The target is a DUF3891 domain-containing protein from Bacteroidota.

Target sequence: MIVLSHQKGWKIINQRSHGLLAAMLANQYNIELPNEILVPTLIAIAEHDDGVAETLQNKNLTQAGAPKNFDIGDGPENADLHQYHNVMELSASKSQLNALLTSMHLNFIFGDKDKIKNKQVLTFLNEQKHKRSEILKKLNVDKKYVDRLYRFVEWCDAFSLLICMDKIQAEGRKMEISESPDGDMNRTFYKSENIISVEPWVFKNDNFKVFYEYKIIEQLQFNSIKEFNEICIRTEVQRADFVLSR

Starting minibinder: SLAEELFQKALQLMQKYQDEGKNSRFFYRDFRDLVEKFLEENGLPPLTNEQIQDMFQVFMVIVERQQ

Here is the predicted structure of the unmutated complex.
Amino acid sequence: MIVLSHQKGWKIINQRSHGLLAAMLANQYNIELPNEILVPTLIAIAEHDDGVAETLQNKNLTQAGAPKNFDIGDGPENADLHQYHNVMELSASKSQLNALLTSMHLNFIFGDKDKIKNKQVLTFLNEQKHKRSEILKKLNVDKKYVDRLYRFVEWCDAFSLLICMDKIQAEGRKMEISESPDGDMNRTFYKSENIISVEPWVFKNDNFKVFYEYKIIEQLQFNSIKEFNEICIRTEVQRADFVLSR
Amino acid sequence: SLAEELFQKALQLMQKYQDEGKNSRFFYRDFRDLVEKFLEENGLPPLTNEQIQDMFQVFMVIVERQQ
């Protein structure tokens, strides 16, 4: 989940809500993909973090009892691999292409493997490397094409996170998104309140709407994961709307 | 002090992200690497993941209140 400070508590954006925003951006991106590639790719973008329902996760609170932002993880050395095994199983049940893209994303988020000493994590990463190789052979697809497709996946994820994290800086500062499928570094900035642009522009339409859903929790600390999850379930869903404009 | 020195290094890391316009989604990872490297260089024992997470929360609260 994505966690922001909010007055007397927190703004909570579920990872699945972020994933849907990433897919909305992907659907507007000006990229030529055949239907049998586009639809699986949009699903992979939307569902890349869907290993476990956030209300069932055991690590949603810090030791101090505050909700844990997605970036405050245990790191690659102490990763809870259960959710990653789960997201791989769910992706593979859709298609081999979904499994491939999800595995490439897991490889990306684990970063520099030379710094990893945990044998269980290294075993997982090696299993994923082998699986990707087998899928590439079975699908008989060009590695350059798949690498470009993954840059598209990663780019959409990166941009959605910037929007959700509310970290796009004020006027005069452009924020890097990520390397595009075409090899350019795109930058994003606010034109005005809730109106966002991208340079260079990459979307089919000059103006379109996107959104994410969130909850406002009016409590700073929680005595247990059970208490936190119960409050989140009861809390009213709200919506943030944005316009992407050239 | 060592605590002040570490805080200034973390501010420099954040300033580098802001100046370069870098996507901050990996900032905590770089913060953790900074803390671990700083402790090793000064001959201090390593911290637990939970201790580093708490340090990051305190750092972010301080920085956000100064904005």
């Amino acid at each position: 989940m994505i966690v922001l400070s909010h007055q007397k508590g927190w703004k909570i954006i579920n990872q699945r809500s972020h994933g849907l925003l990433a897919a909305m951006l992907a659907n507007q991106y000006n990229i030529e993909l055949p239907n049998e590639i586009l639809v699986p790719t949009l699903i992979a973008i939307a569902e890349h973090d869907d290993g476990v329902a956030e209300t069932l996760q055991n690590k949603n609170l810090t030791q101090a009892g505050a909700p844990k932002n997605f970036d405050i993880g245990d790191g690659p050395e102490n990763a809870d691999l259960h959710q990653y095994h789960n997201v791989m199983e769910l992706s593979a049940s859709k298609s081999q292409l979904n499994a491939l893209l999800t595995s490439m994303h897991l490889n990306f988020i684990f970063g520099d493997k030379d710094k990893i000493k945990n044998k269980q994590v290294l075993t997982f990463l090696n299993e994923q490397k082998h699986k990707r190789s087998e899928i590439l052979k079975k699908l008989n697809v060009d590695k350059k094409y798949v690498d470009r497709l993954y840059r598209f996946v990663e780019w959409c994820d990166a941009f959605s996170l910037l929007i959700c994290m509310d970290k796009i800086q004020a006027e005069g500062r452009k924020m890097e998104i990520s390397e595009s499928p075409d090899g350019d570094m795109n930058r994003t900035f606010y034109k005005s309140e809730n109106i966002i642009s991208v340079e260079p522009w990459v979307f089919k339409n000059d103006n379109f709407k996107v959104f994410y859903e969130y909850k406002i929790i009016e409590q700073l600390q929680f005595n247990s994961i059970k208490e936190f999850n119960e409050i989140c379930i009861r809390t009213e869903v709200q919506r943030a709307d944005f316009v992407l404009s050239r | 002090s060592l605590a002040e020195e570490l805080f200034q290094k973390a501010l420099q890391l954040m300033q580098k992200y802001q100046d370069e316009g870098k996507n901050s989604r990996f900032f905590y990872r770089d913060f953790r690497d900074l803390v671990e490297k700083f402790l090793e260089e000064n001959g201090l024992p390593p911290l637990t993941n939970e201790q580093i997470q708490d340090m990051f929360q305190v750092f972010m609260v301080i920085v956000e209140r100064q904005q």

All structures and binding outcomes here are computed predictions, with no experimental measurement behind them.

## Variant 1: Q53Y

Compared with the starting sequence, the binder carrying Q53Y in helix 3 shows a large loss of predicted affinity. Q53 rests against target I72 and hydrogen bonds to target D74 and the G73 backbone. Tyrosine yields no reliable model of the complex, perhaps because its rigid ring cannot reproduce the amide's bonds. Q53 stays.

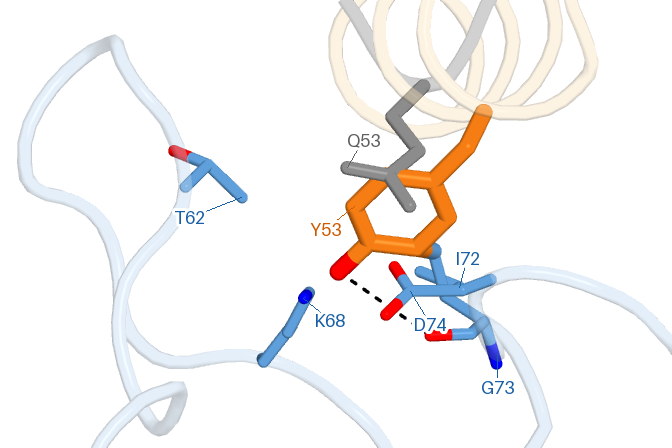
Q53Y, with the old side chain gray, the new one orange, and target residues including I72, G73 and D74 blue. Throughout, dashed lines are the polar contacts of just the one model drawn; the description keeps to bonds found in a majority of the models.

## Variant 2: R25E

The predicted interface for R25E is far worse than that of the parent sequence, the best design so far. From the loop after helix 1, R25 lies against target F108, A158 and L161 and forms a salt bridge with target E154. Reversing the charge probably turns attraction into repulsion, and the binder's placement becomes uncertain. R25 is kept.

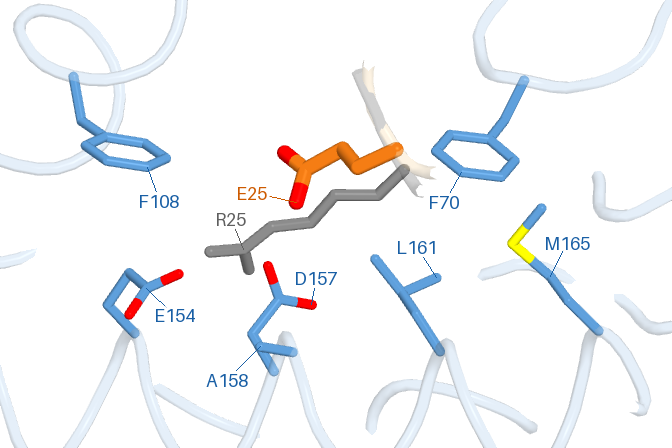
R25E among target residues including F108, E154, D157 and L161.

## Variant 3: Q18I

With Q18I applied in helix 1, binding is expected to be roughly maintained. A backbone hydrogen bond with target Q169 gives way to packing against target R173. The exchange appears even, and the parent sequence keeps Q18.

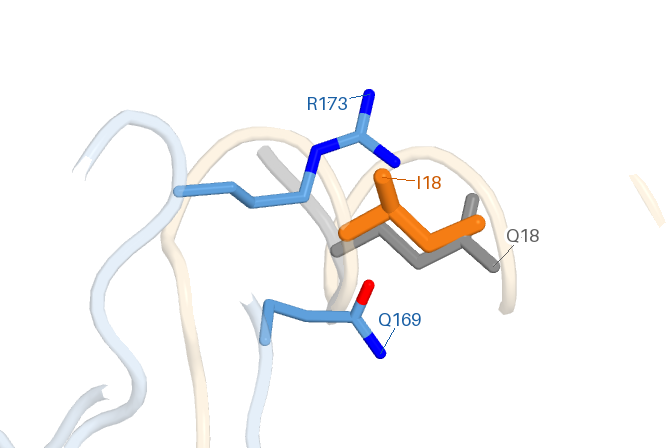
Q18I beside target Q169 and R173.

## Variant 4: F26S

The loop replacement F26S is predicted to destabilize the complex. Binder F26 meets target F108, one aromatic residue against another. Small, polar serine presumably cannot cover that nonpolar surface, and no dependable binding mode emerges. F26 remains.

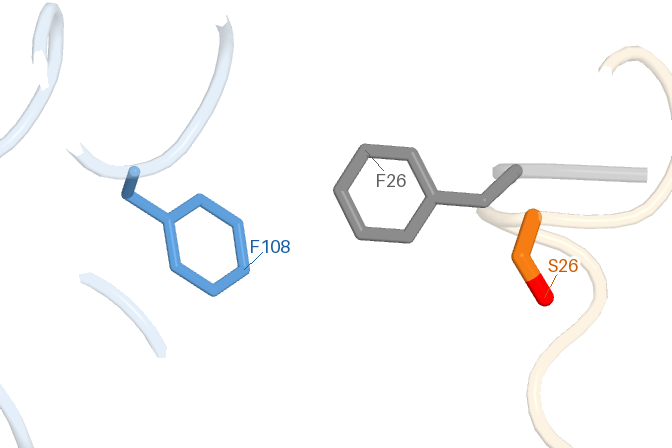
F26S next to target F108.

## Variant 5: N49F

Relative to the parent sequence, N49F in helix 3 shows little change in predicted affinity. Asparagine only grazes target D74 and N78, whereas phenylalanine packs against both, while binder N23 loses contact with target L162. A hydrophobic ring may gain little from such polar partners. The replacement is not adopted.

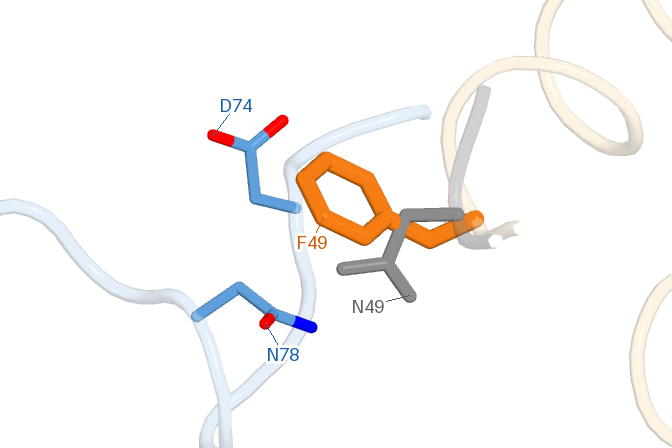
N49F with target D74 and N78.

## Variant 6: R29L

The modelled interface for R29L, in helix 2, is better than that of the parent sequence. Arginine only brushes target G111, while leucine settles against target G75.

The binder also shifts. Its Q18 reaches target M175, and its N23 trades contacts with target A158 and L162 for ones with F108 and E154. The backbone bond between binder G21 and target E176 is lost. The benefit may therefore come from the rearrangement as much as from leucine's own packing. R29L is carried forward.

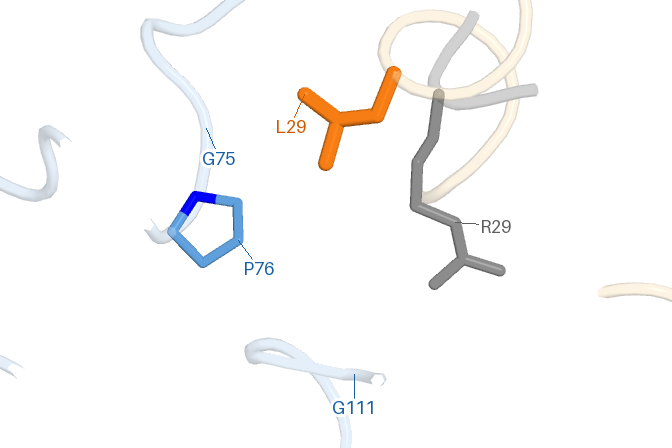
R29L near target G75, P76 and G111.

## Variant 7: D33E

With D33E applied in helix 2, predicted binding stays about the same. Aspartate has no consistent partner, but the longer glutamate forms a salt bridge with target K115, and binder R32 gains a hydrogen bond to the target's G73 backbone. The cost of shedding water may offset these polar contacts. D33 stays.

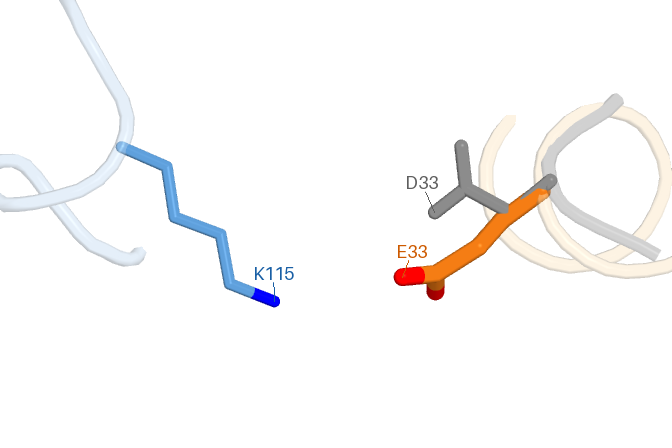
D33E and target K115.

## Variant 8: R32D

R32D, in helix 2, strongly destabilizes the modelled complex. R32 hydrogen bonds to the backbone of target D74. Aspartate is shorter, cannot donate such a bond and brings negative charge toward an acidic loop, any of which could explain why the variant cannot be placed reliably. R32 is retained.

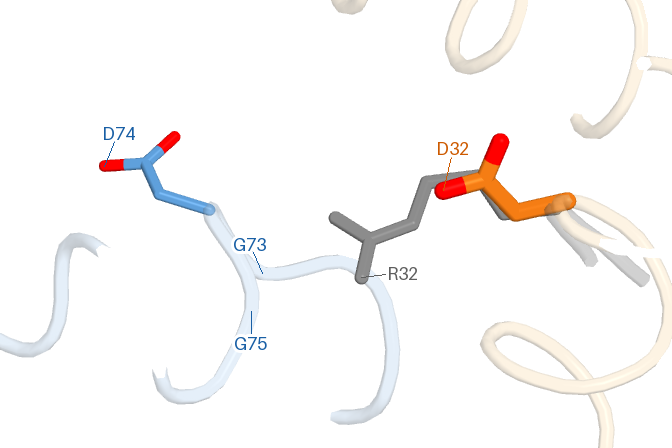
R32D alongside target G73, D74 and G75.

## Variant 9: N23E

Against the parent sequence, the binder carrying N23E in its loop shows a large drop in computed affinity. N23 contacts target F108 and hydrogen bonds to target E154. Glutamate replaces the amide donor with a charge that this acidic partner would probably repel, and no convincing complex is predicted. The replacement is dropped.

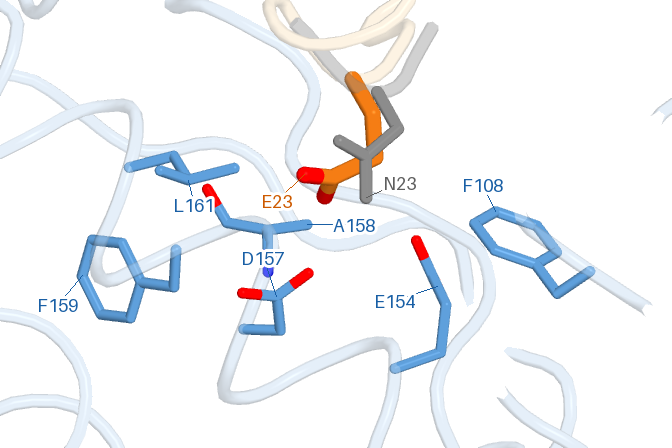
N23E laid onto the earlier design's pose, near target F108, E154 and D157.

## Variant 10: R25E

In the L29 background, the predicted interface for R25E is far worse than that of the parent sequence. Here the loop arginine forms salt bridges with target D49 and D157 and leans on target F70 and I109. Glutamate again leaves the binding mode unresolved. Arginine has acidic partners in both poses, which suggests that positive charge matters here. R25 stays.

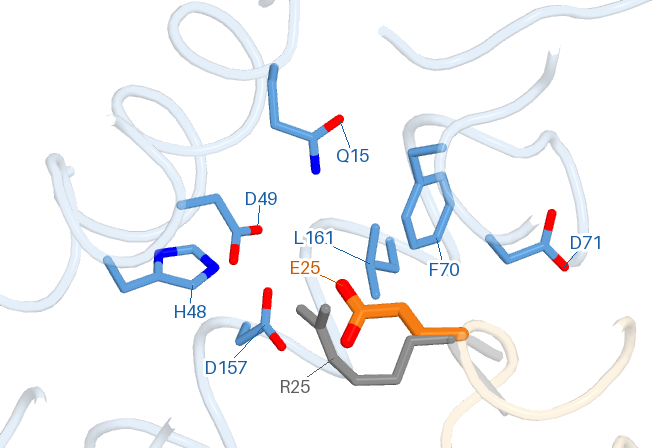
R25E laid onto the earlier design's pose, near target D49, F70 and D157.

## Variant 11: F56M

With F56M applied in helix 3, binding is expected to be greatly reduced. F56 sits against target D71 and I72, while the methionine variant has no trustworthy placement. Both side chains are hydrophobic, so the ring's flat, rigid shape is probably what counts. F56 is kept.

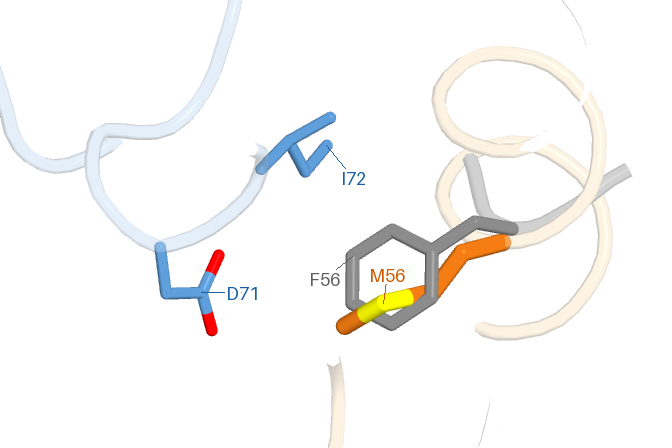
F56M beside target D71 and I72.

## Variant 12: E64V

E64V, near the end of helix 3, is predicted to destabilize the complex severely. E64 lies along target L4 and S5 and hydrogen bonds to the S5 backbone. Valine has neither the reach nor the acceptor atoms, a plausible reason why no clear binding mode remains. The parent sequence keeps E64.

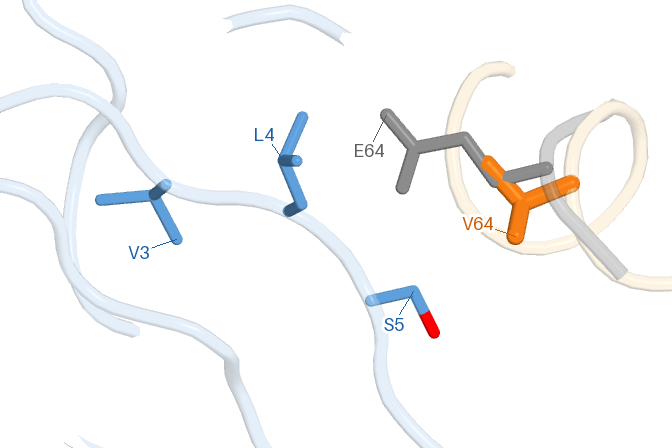
E64V with target V3, L4 and S5.

## Variant 13: N23Y

Compared with the parent sequence, the binder carrying N23Y shows a large gain in predicted affinity. This loop position leaves target F108 and E154 and packs against target L162 and K167. A broad ring plausibly suits both the leucine and the lysine's hydrocarbon stem.

Binder G21 regains its backbone bond with target E176, which binder K22 now touches too. These gains apparently outweigh the contacts that binder Q18, S24 and R25 lose with target M175, M165 and D49, respectively. N23Y joins the parent sequence.

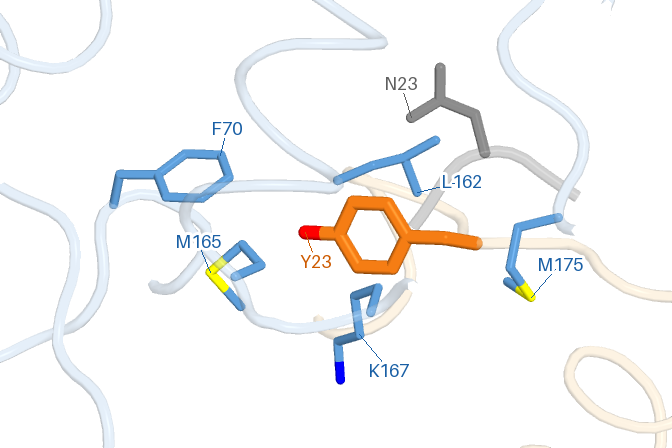
N23Y with the old binder laid onto the new pose, near target L162, M165 and K167.

## Variant 14: E20K

The computed interface for E20K, in helix 1, is worse than that of the parent sequence. Glutamate scarcely reaches target E176, whereas lysine forms a salt bridge with it and binder D19 bonds to its backbone. However, binder K22 moves from target E176 to F108 and E154, and binder Y23 loses target L162 and K167. The new charge pair seems to cost more valuable packing. E20 stays.

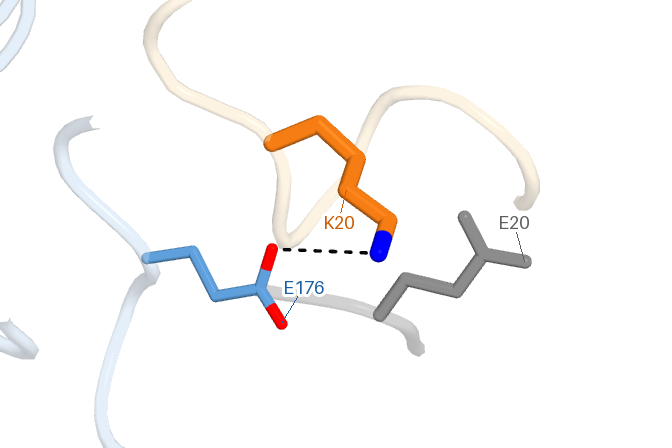
E20K and target E176, with the old binder laid onto the new pose.

## Variant 15: L29R

With L29R applied in helix 2, predicted binding is enhanced. Leucine now only skims target G75 and P76, while arginine hydrogen bonds to the target's I109 backbone. Binder Q18 gains a backbone bond with target Q169, although binder R32 and Q53 lose their bonds to target D74.

This reverses variant 6, and the two backgrounds differ only at binder position 23. Tyrosine there may seat the binder so that arginine can find a partner. L29R is carried forward.

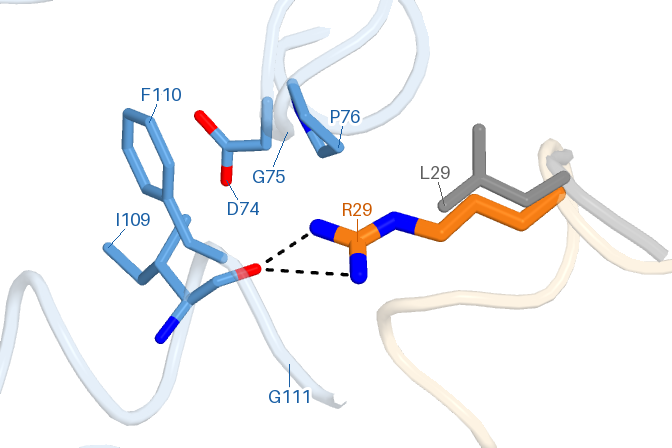
L29R among target residues including G75, P76 and I109.

## Variant 16: Y23V

The loop replacement Y23V greatly destabilizes the predicted complex. Valine still touches target L162 but loses K167, and binder Q18 loses its bond to target Q169. New contacts from binder R25, R29 and Q53 to target E154, P76 and D74, respectively, do not compensate. A small hydrophobic side chain seems unable to span this site, so Y23 remains.

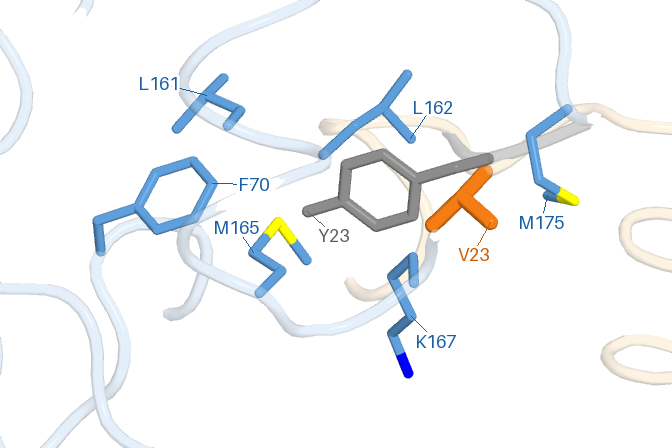
Y23V near target L162, M165 and K167.

## Variant 17: D54Q

Relative to the parent sequence, D54Q in helix 3 shows essentially no change in predicted affinity. Both side chains hydrogen bond to target T62 and the A64 backbone. Glutamine adds packing against target A64, and binder Q57 reaches target T62. With the hydrogen bonds preserved, the charge appears dispensable. D54 is retained.

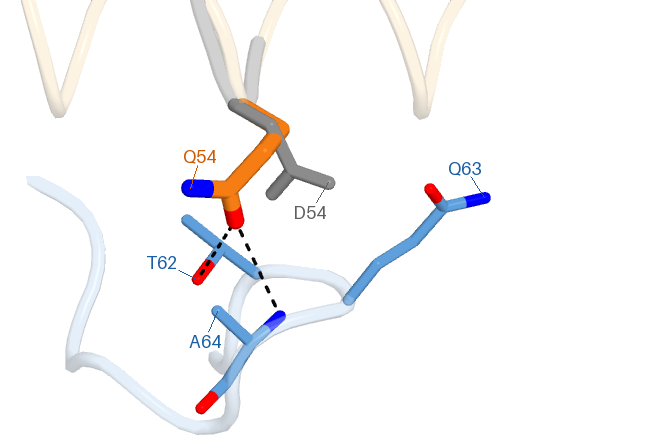
D54Q beside target T62, Q63 and A64.

## What the target wants

The best design is variant 15: SLAEELFQKALQLMQKYQDEGKYSRFFYRDFRDLVEKFLEENGLPPLTNEQIQDMFQVFMVIVERQQ

Its predicted binding is far better than that of the start. Because position 29 returns to arginine, N23Y is the only net replacement.

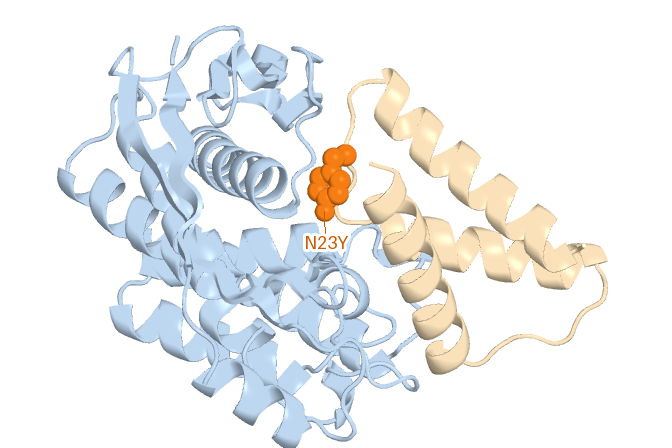
The whole final complex, with the target pale blue, the binder pale orange and the side chain changed by N23Y as orange spheres.

In the binder's loop, the predictions favor tyrosine at position 23 against target L162 and K167, arginine at 25 near target D74 and D157, and an aromatic ring at 26 against target F108 and I109. In helix 2, Y28 covers target D71 and I72, although no variant tests it. Arginine is preferred to aspartate at 32 and, once Y23 is present, to leucine at 29.

In helix 3, the predictions favor glutamine at 53 and phenylalanine at 56, both against target I72, and glutamate at 64 to reach the target's S5 backbone. Position 54 accepts either aspartate or glutamine as a hydrogen bonding partner, and binder positions 18, 33 and 49 tolerate the replacements tried.

The models argue against acidic residues at binder positions 23, 25 and 32, against trading the rings at 23, 26 and 56 for smaller side chains, and against tyrosine at 53 or valine at 64. They also disfavor lysine at 20, where an added salt bridge comes with the loss of Y23's packing.